A phenylalanine sits on a strand of the target, just after an arginine and a lysine, offering a greasy ring in a site crowded with charges. The target is a DUF3846 domain-containing protein from Flavobacteriales, and the binder is an antibody Fv. All structures and outcomes here come from computational prediction, so real binding may differ.

Target sequence: MIARVKIDGNYLETLDSEGRKIARTYCKAMLLGNSSKIVIVQDGNYIEVLDQDLKKIARKFLKIDRFLGASGDTFSVQSGNYAETYNMECKQISRNYSK

Starting design: VH: QVQLVQSGAEVKKPGASVKVSCKVSGYSITDSVIHWVRQAPGKGLEWMGGFDSKDGEAIYAQKFQGRVTMTEDTSTDTAYMELSSLRSEDTAVYYCATLGDIVVTSPDYVPWGQGTLVTVSS VL: QSVVTQPPSVSAAPGQKVTISCSGSSSKFRDWLFSWYQQLPGTAPKLLIYDDDDRPSGIPDRFSGSKSGTSATLGITGLQTGDEADYYCGTVSRYTPYVVFGGGTKLTVL

Folding the sequences together gives this model.
């Protein structure tokens, strides 16, 4: 389980609750956030979901206004007047009006 | 299972238009950008354009600008490509596909349609 | 008008290795994402490699991808007669859904 994500130059690291490194990978994409299960990065207008080993799970062209957070195996973004929640395969699972 | 299922083959005369459909099943059409790619007999893949259903916007390859219209109907999860002023050079198999998007755990989520043969002959 | 260029054909014997190049004409391709597609006769293309060097599930590790600057390379080891196909590189912008395909490479397994 991911307790923390660390940026070290162009490298991304996942750490456990004891501060031990789970994984480290070269990553030029911008870190948006994480949950205990997934890491979310932004690469241009693509959103990319990584597991705790920093392996790619999914990558989706998805223009967002801002990142709202991640929880479990989901993440949420603001897109226009809507808050949208996606699963770890980047499929939308809910959408709520939120101006 | 995610699938892109296209409408059947068409035979058209020069000067006519054709509208090919691409029905998405297994997920919402708003979950991807649908691209249109054609392939003339014995030739390579040629990108025509893509439609981002979240934005309601199309981007077209310069070669097809002015002759192609790409639309979607989110209520039926169906994408459409219409090509006008057909010429014999437009004879090709037309594919819809999701390009650039990836689902590593489910590679079937980045599918190509089966293709639609459009034949333009006098 | 930016293009990517592939050799029209390559060939090798069963069990051998082959590489297929995809050379970009513009410096902008340094920041684009490369994919490789296999097209067997009479079928739709199938994704082999995405994000320059990653394989989707179900693609054997004898298929590999790499990128250097504006050029990408598909490697195929342990060639089988079933690998005879057309191979296309495709590249996408990181910022718009704009796509460029190479002209395709016919692989013959002798």
């Amino acid at each position: 389980m991911i307790a923390r994500v660390k940026i070290d130059g162009n490298y991304l690291e996942t750490l456990d609750s004891e501060g031990r490194k789970i994984a480290r990978t070269y990553c030029k994409a911008m870190l948006l956030g994480n949950s205990s299960k997934i890491v979310i990065v932004q690469d241009g207008n693509y959103i990319e979901v990584l597991d705790q080993d920093l392996k790619k799970i999914a990558r989706k062209f998805l223009k967002i206004d801002r990142f709202l957070g991640a929880s479990g195996d989901t993440f949420s973004v603001q897109s226009g007047n809507y808050a949208e929640t996606y699963n770890m395969e980047c499929k939308q699972i809910s959408r709520n009006y939120s101006k | 299972q995610v699938q892109l299922v296209q409408s059947g083959a068409e035979v058209k005369k020069p000067g006519a238009s054709v509208k090919v459909s691409c029905k998405v099943s297994g997920y919402s059409i708003t979950d991807s950008v649908i691209h249109w790619v054609r392939q003339a007999p014995g030739k390579g893949l040629e990108w025509m354009g893509g439609f981002d259903s979240k934005d309601g916007e199309a981007i077209y390859a310069q070669k097809f600008q002015g002759r192609v219209t790409m639309t979607e109907d989110t209520s039926t999860d169906t994408a459409y490509m219409e090509l006008s002023s057909l010429r014999s050079e437009d004879t090709a198999v037309y594919y819809c596909a999701t390009l650039g998007d990836i689902v590593v755990t489910s590679p079937d989520y980045v599918p190509w349609g089966q293709g639609t043969l459009v034949t333009v002959s006098s | 008008q930016s293009v990517v260029t592939q050799p029209p054909s390559v060939s090798a014997a069963p069990g051998q290795k082959v590489t297929i190049s995809c050379s970009g004409s513009s410096s902008k391709f340094r920041d684009w994402l490369f994919s490789w597609y296999q097209q067997l006769p009479g079928t739709a293309p199938k994704l082999l490699i995405y994000d320059d060097d990653d394989r989707p599930s179900g693609i054997p590790d004898r298929f590999s991808g790499s990128k250097s600057g504006t050029s990408a390379t598909l490697g195929i080891t342990g060639l089988q007669t079933g690998d005879e196909a057309d191979y296309y590189c495709g590249t996408v912008s990181r910022y718009t859904p704009y796509v460029v395909f190479g002209g395709g490479t016919k692989l013959t397994v002798l």

Binder residues are marked HC (heavy chain) or LC (light chain), and unmarked residues belong to the target. Numbering runs sequentially along each chain. Each round makes one substitution in the best design so far, called the reference.

What happens with LC Y95F, at a tyrosine that rests against Gly44 and hydrogen-bonds to Asn45 through its backbone? Predicted affinity is lower. The binder no longer settles into a reliable pose. Only a hydroxyl has gone, which suggests it matters, though the contacts do not show why.

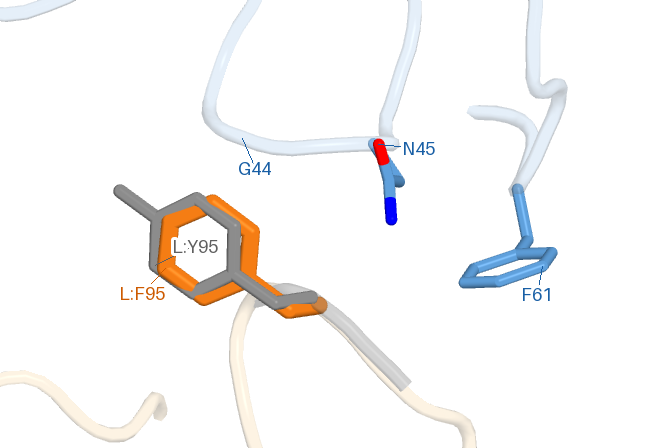
LC Y95F near Gly44, Asn45 and Phe61, with the old side chain gray, the new one orange and target residues blue. Dashes in these pictures mark polar contacts in a single prediction; the description keeps to bonds found in a majority of the models.

HC Gly100 only grazes Tyr46 and Arg59, so what does HC G100L do? It lowers predicted affinity and leaves the binder's placement uncertain. This loop, CDR-H3, may need glycine's flexibility or lack room for leucine.

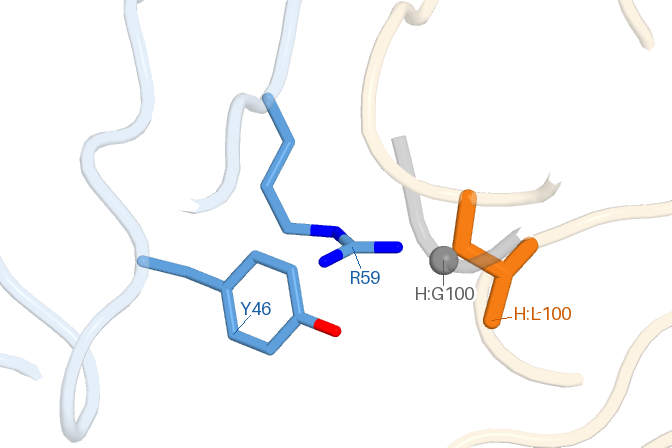
HC G100L beside Tyr46 and Arg59.

How about HC V104I, where valine lies against Lys56 and Ile57 and pairs its backbone with that of Ile57? The variant has lower predicted affinity. No dependable pose emerges, but one extra carbon could be enough to crowd the backbone pairing.

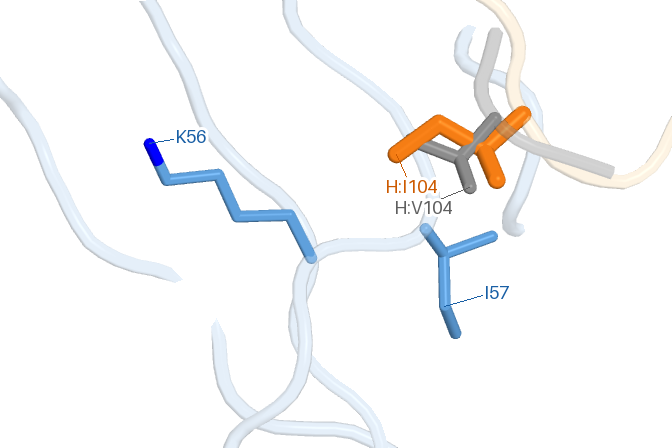
HC V104I with Lys56 and Ile57.

LC Pro97 touches Phe61, the site's phenylalanine. What comes of LC P97I? Predicted affinity is higher, and this design becomes the reference. Isoleucine contacts the same ring, so the gain may come from a closer hydrophobic fit or from releasing proline's constraint on the backbone.

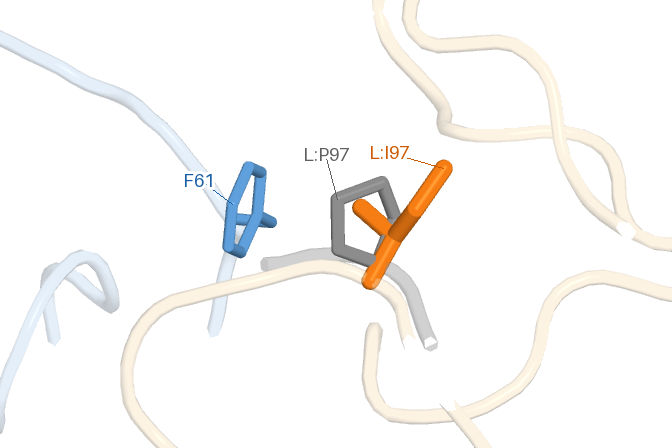
LC P97I next to Phe61.

Does HC V33Y, at another residue leaning on Phe61, make a difference? Predicted affinity is about the same, and valine stays. Tyrosine also meets the ring, while HC Lys54 loses its contact with Leu62. The added bulk seems to bring no net benefit.

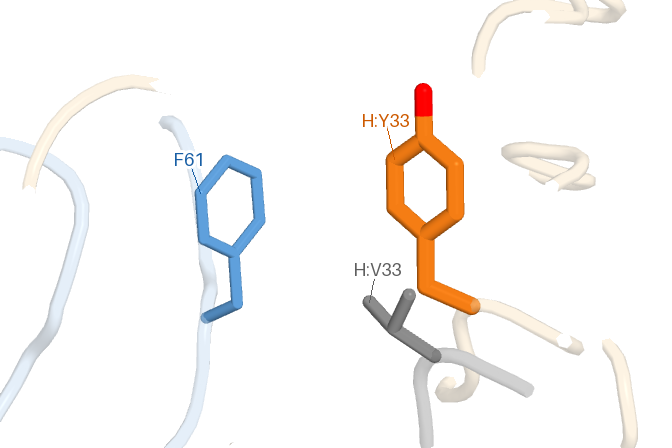
HC V33Y next to Phe61.

What follows from HC T105S, where threonine nestles against Ile57 and hydrogen-bonds to Glu89? The result is lower predicted affinity, with no trustworthy pose. Serine keeps the hydroxyl but lacks the methyl group, which probably helps with packing or with holding the loop in shape.

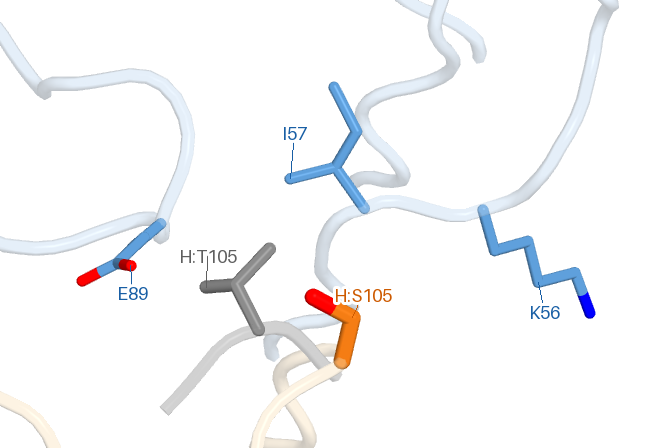
HC T105S among Lys56, Ile57 and Glu89.

HC Asp52 just brushes Phe61. How does the design respond to HC D52G? Predicted affinity hardly moves, so the reference stands. Glycine makes no lasting contact with the target, suggesting that the aspartate contributes little.

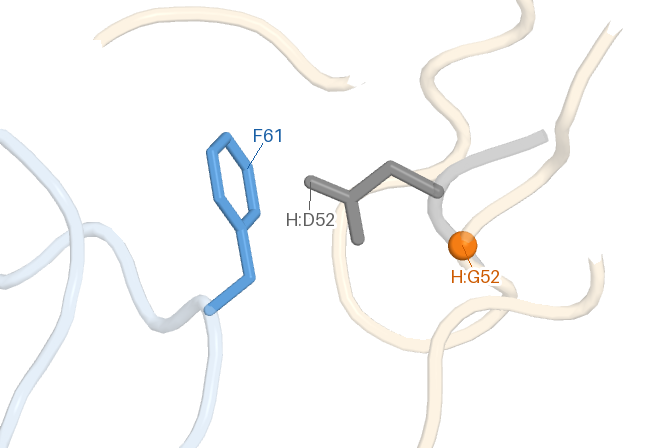
HC D52G near Phe61.

What about HC V103A, which shortens a side chain resting on Glu89? Predicted affinity comes out lower, and the complex cannot be placed with confidence. Valine's branched side chain may both supply packing and favor an extended backbone, jobs that alanine does less well.

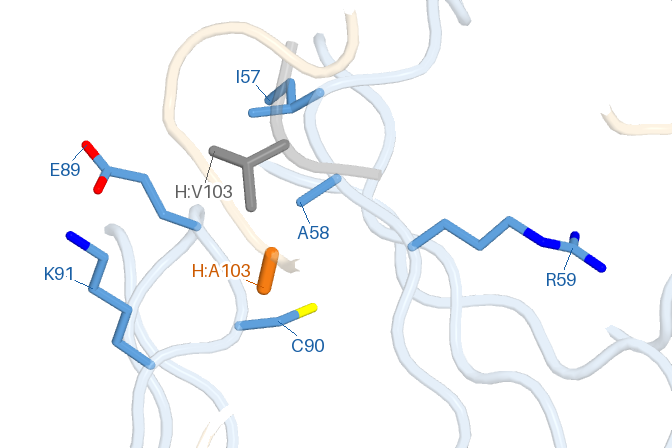
HC V103A with Ile57 to Arg59 and Glu89 to Lys91.

HC Asp101 lies against Lys60 and hydrogen-bonds to the backbone of Phe61. Where does HC D101T lead? To higher predicted affinity, and the substitution joins LC P97I in the reference. Threonine contacts Phe61 and pairs with it backbone to backbone.

The neighboring contacts shift by one residue. The backbone bond to Arg59 passes from HC Ile102 to HC Val103, the one to Ile57 from HC Val104 to HC Thr105, and the Glu89 packing from HC Val103 to HC Val104. Threonine favors strands, and may help the loop line up along the target's strand in a better register.

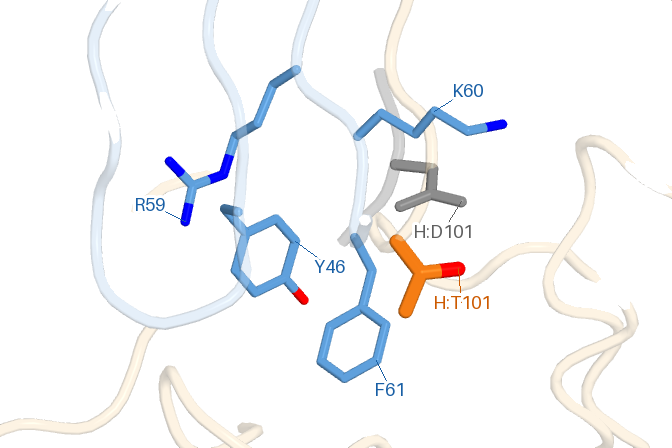
HC D101T with Tyr46, Arg59, Lys60 and Phe61.

Back at the tyrosine that touches Gly44 and bonds to Asn45, what does LC Y95T bring? Predicted affinity is far lower, and the pose becomes uncertain. A broad ring can lie flat over a glycine in a way threonine cannot. Since phenylalanine also falls short, the whole tyrosine side chain appears to count.

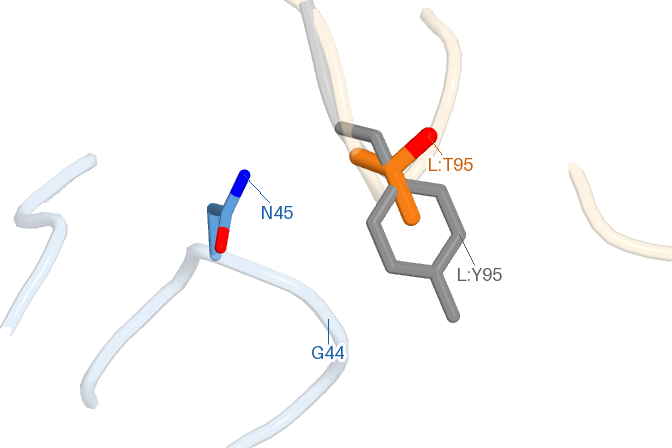
LC Y95T beside Gly44 and Asn45.

HC Gly100 now skims only Tyr46, so how does HC G100N fare? Much lower predicted affinity follows. Asparagine makes just glancing contact with Tyr46 and Arg59, which does not explain so large a loss. Strain in the loop is one possibility.

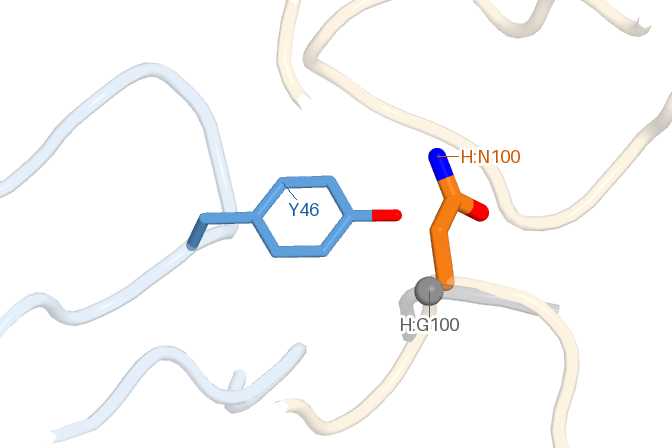
HC G100N near Tyr46.

What does HC D52Y do at the aspartate that scarcely reaches Phe61? Predicted affinity is higher, and the tyrosine is carried forward into the reference. It lies against Phe61 and Lys63 and hydrogen-bonds to the Lys63 backbone, while HC Asp31 gains packing against Lys60. The ring probably fills space that aspartate and glycine both leave empty.

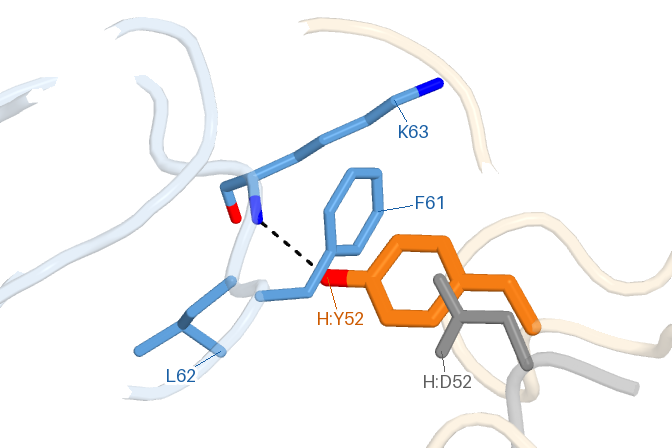
HC D52Y with Phe61, Leu62 and Lys63.

On this new reference, where the glycine still grazes Tyr46, what is the effect of HC G100N? Predicted affinity is essentially unchanged, and glycine is kept. Asparagine likewise only skims Tyr46. The two backgrounds differ solely by HC D52Y, so the tyrosine's extra contacts may cushion a substitution that was costly before.

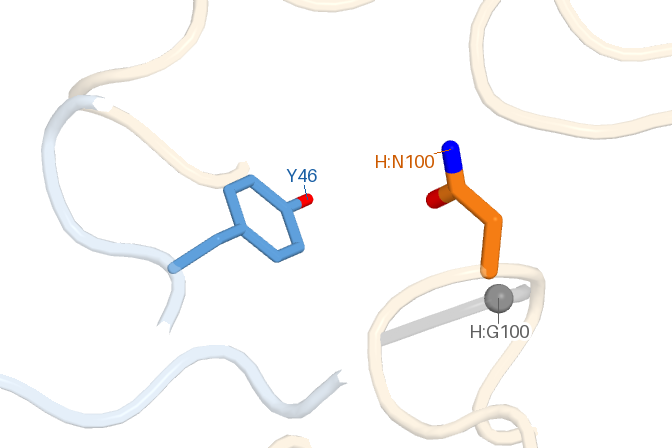
HC G100N alongside Tyr46.

LC Arg94 presses against Asp43, forms a salt bridge with it and pairs its backbone with that of Asn45. How does LC R94K compare? The two are about level in predicted affinity, so arginine remains. Lysine preserves these interactions and also touches Gly44 and Tyr46. Elsewhere, HC Lys54 gains a hydrogen bond to the Lys63 backbone and HC Asp31 loses its packing against Lys60. Either positive side chain seems to serve.

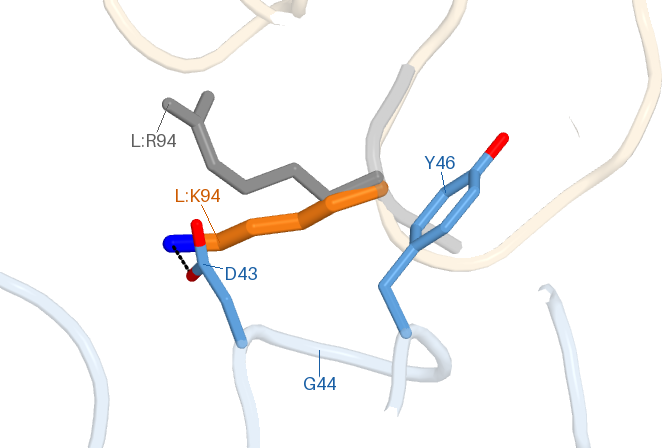
LC R94K with Asp43, Gly44 and Tyr46.

What happens with HC S32D, at a serine with no consistent target contact? Predicted affinity is sharply lower. The new aspartate forms a salt bridge with Lys60, but HC Asp31 loses its own bridge to that lysine and HC Thr101 stops packing against Phe61. A new bond from the HC Gly100 backbone to Arg59, and less charge crowding between LC Asp51 and Asp43, do not make up the loss. The adjacent aspartates may compete for one lysine and disturb the loops around it.

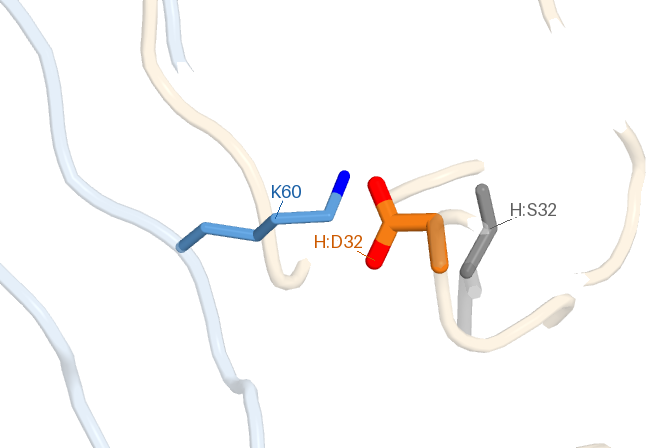
HC S32D beside Lys60.

And LC R94Y, replacing the arginine that bridges to Asp43 and bonds to Asn45? This gives far lower predicted affinity. Tyrosine retains the packing and the backbone bond but cannot form the salt bridge. Farther away, LC Tyr50 leaves Arg59, LC Asp51 is no longer close to Asp43, and HC Tyr27 meets Lys91. Since lysine is tolerated, the missing positive charge is the likeliest cause.

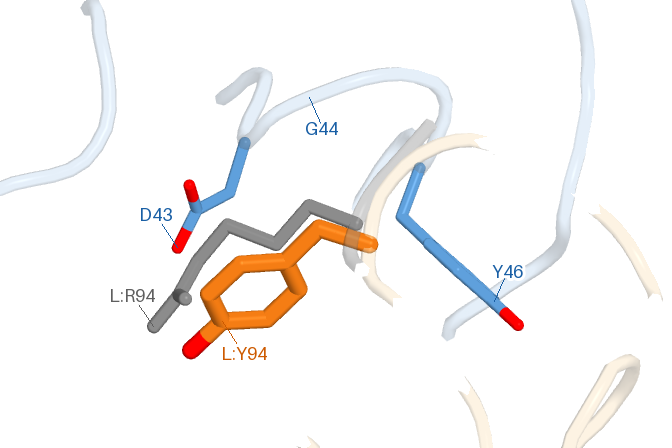
LC R94Y with Asp43, Gly44 and Tyr46.

The best design combines LC P97I, HC D101T and HC D52Y. Its predicted affinity is far higher than that of the starting design, and its interface is modelled with confidence.

Final design: VH: QVQLVQSGAEVKKPGASVKVSCKVSGYSITDSVIHWVRQAPGKGLEWMGGFYSKDGEAIYAQKFQGRVTMTEDTSTDTAYMELSSLRSEDTAVYYCATLGTIVVTSPDYVPWGQGTLVTVSS VL: QSVVTQPPSVSAAPGQKVTISCSGSSSKFRDWLFSWYQQLPGTAPKLLIYDDDDRPSGIPDRFSGSKSGTSATLGITGLQTGDEADYYCGTVSRYTIYVVFGGGTKLTVL

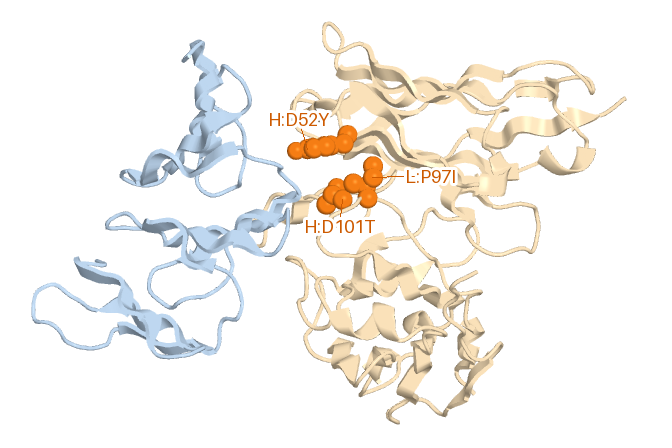
The whole final complex, with the target pale blue, the binder pale orange and the side chains that differ from the start as orange spheres.

For this target, the predictions favor a binder that surrounds Phe61 and pairs with the strand carrying it. Around the ring, that means isoleucine at LC 97, tyrosine at HC 52 and threonine at HC 101, with valine sufficient at HC 33. Along the strand, HC Thr101, HC Val103 and HC Thr105 make backbone bonds to Phe61, Arg59 and Ile57. Compact, branched side chains appear to suit HC 103 to 105, although the alternatives there were tried only before the register shifted.

Around this core, the predictions favor a positive charge at LC 94 for Asp43 and a tyrosine at LC 95 over Gly44. The modelled interface also matches Lys60 with HC Asp31, Lys63 with HC Asp55, Glu84 with HC Lys54, and the Lys56 and Arg59 patch with LC Asp51 and LC Asp54, though none of these binder residues is varied. The predictions argue against trimming HC 103 or 105, enlarging HC 104, and putting a second acid beside HC Asp31. Glycine remains the safest choice at HC 100, where tolerance for a side chain appears to depend on the rest of the interface.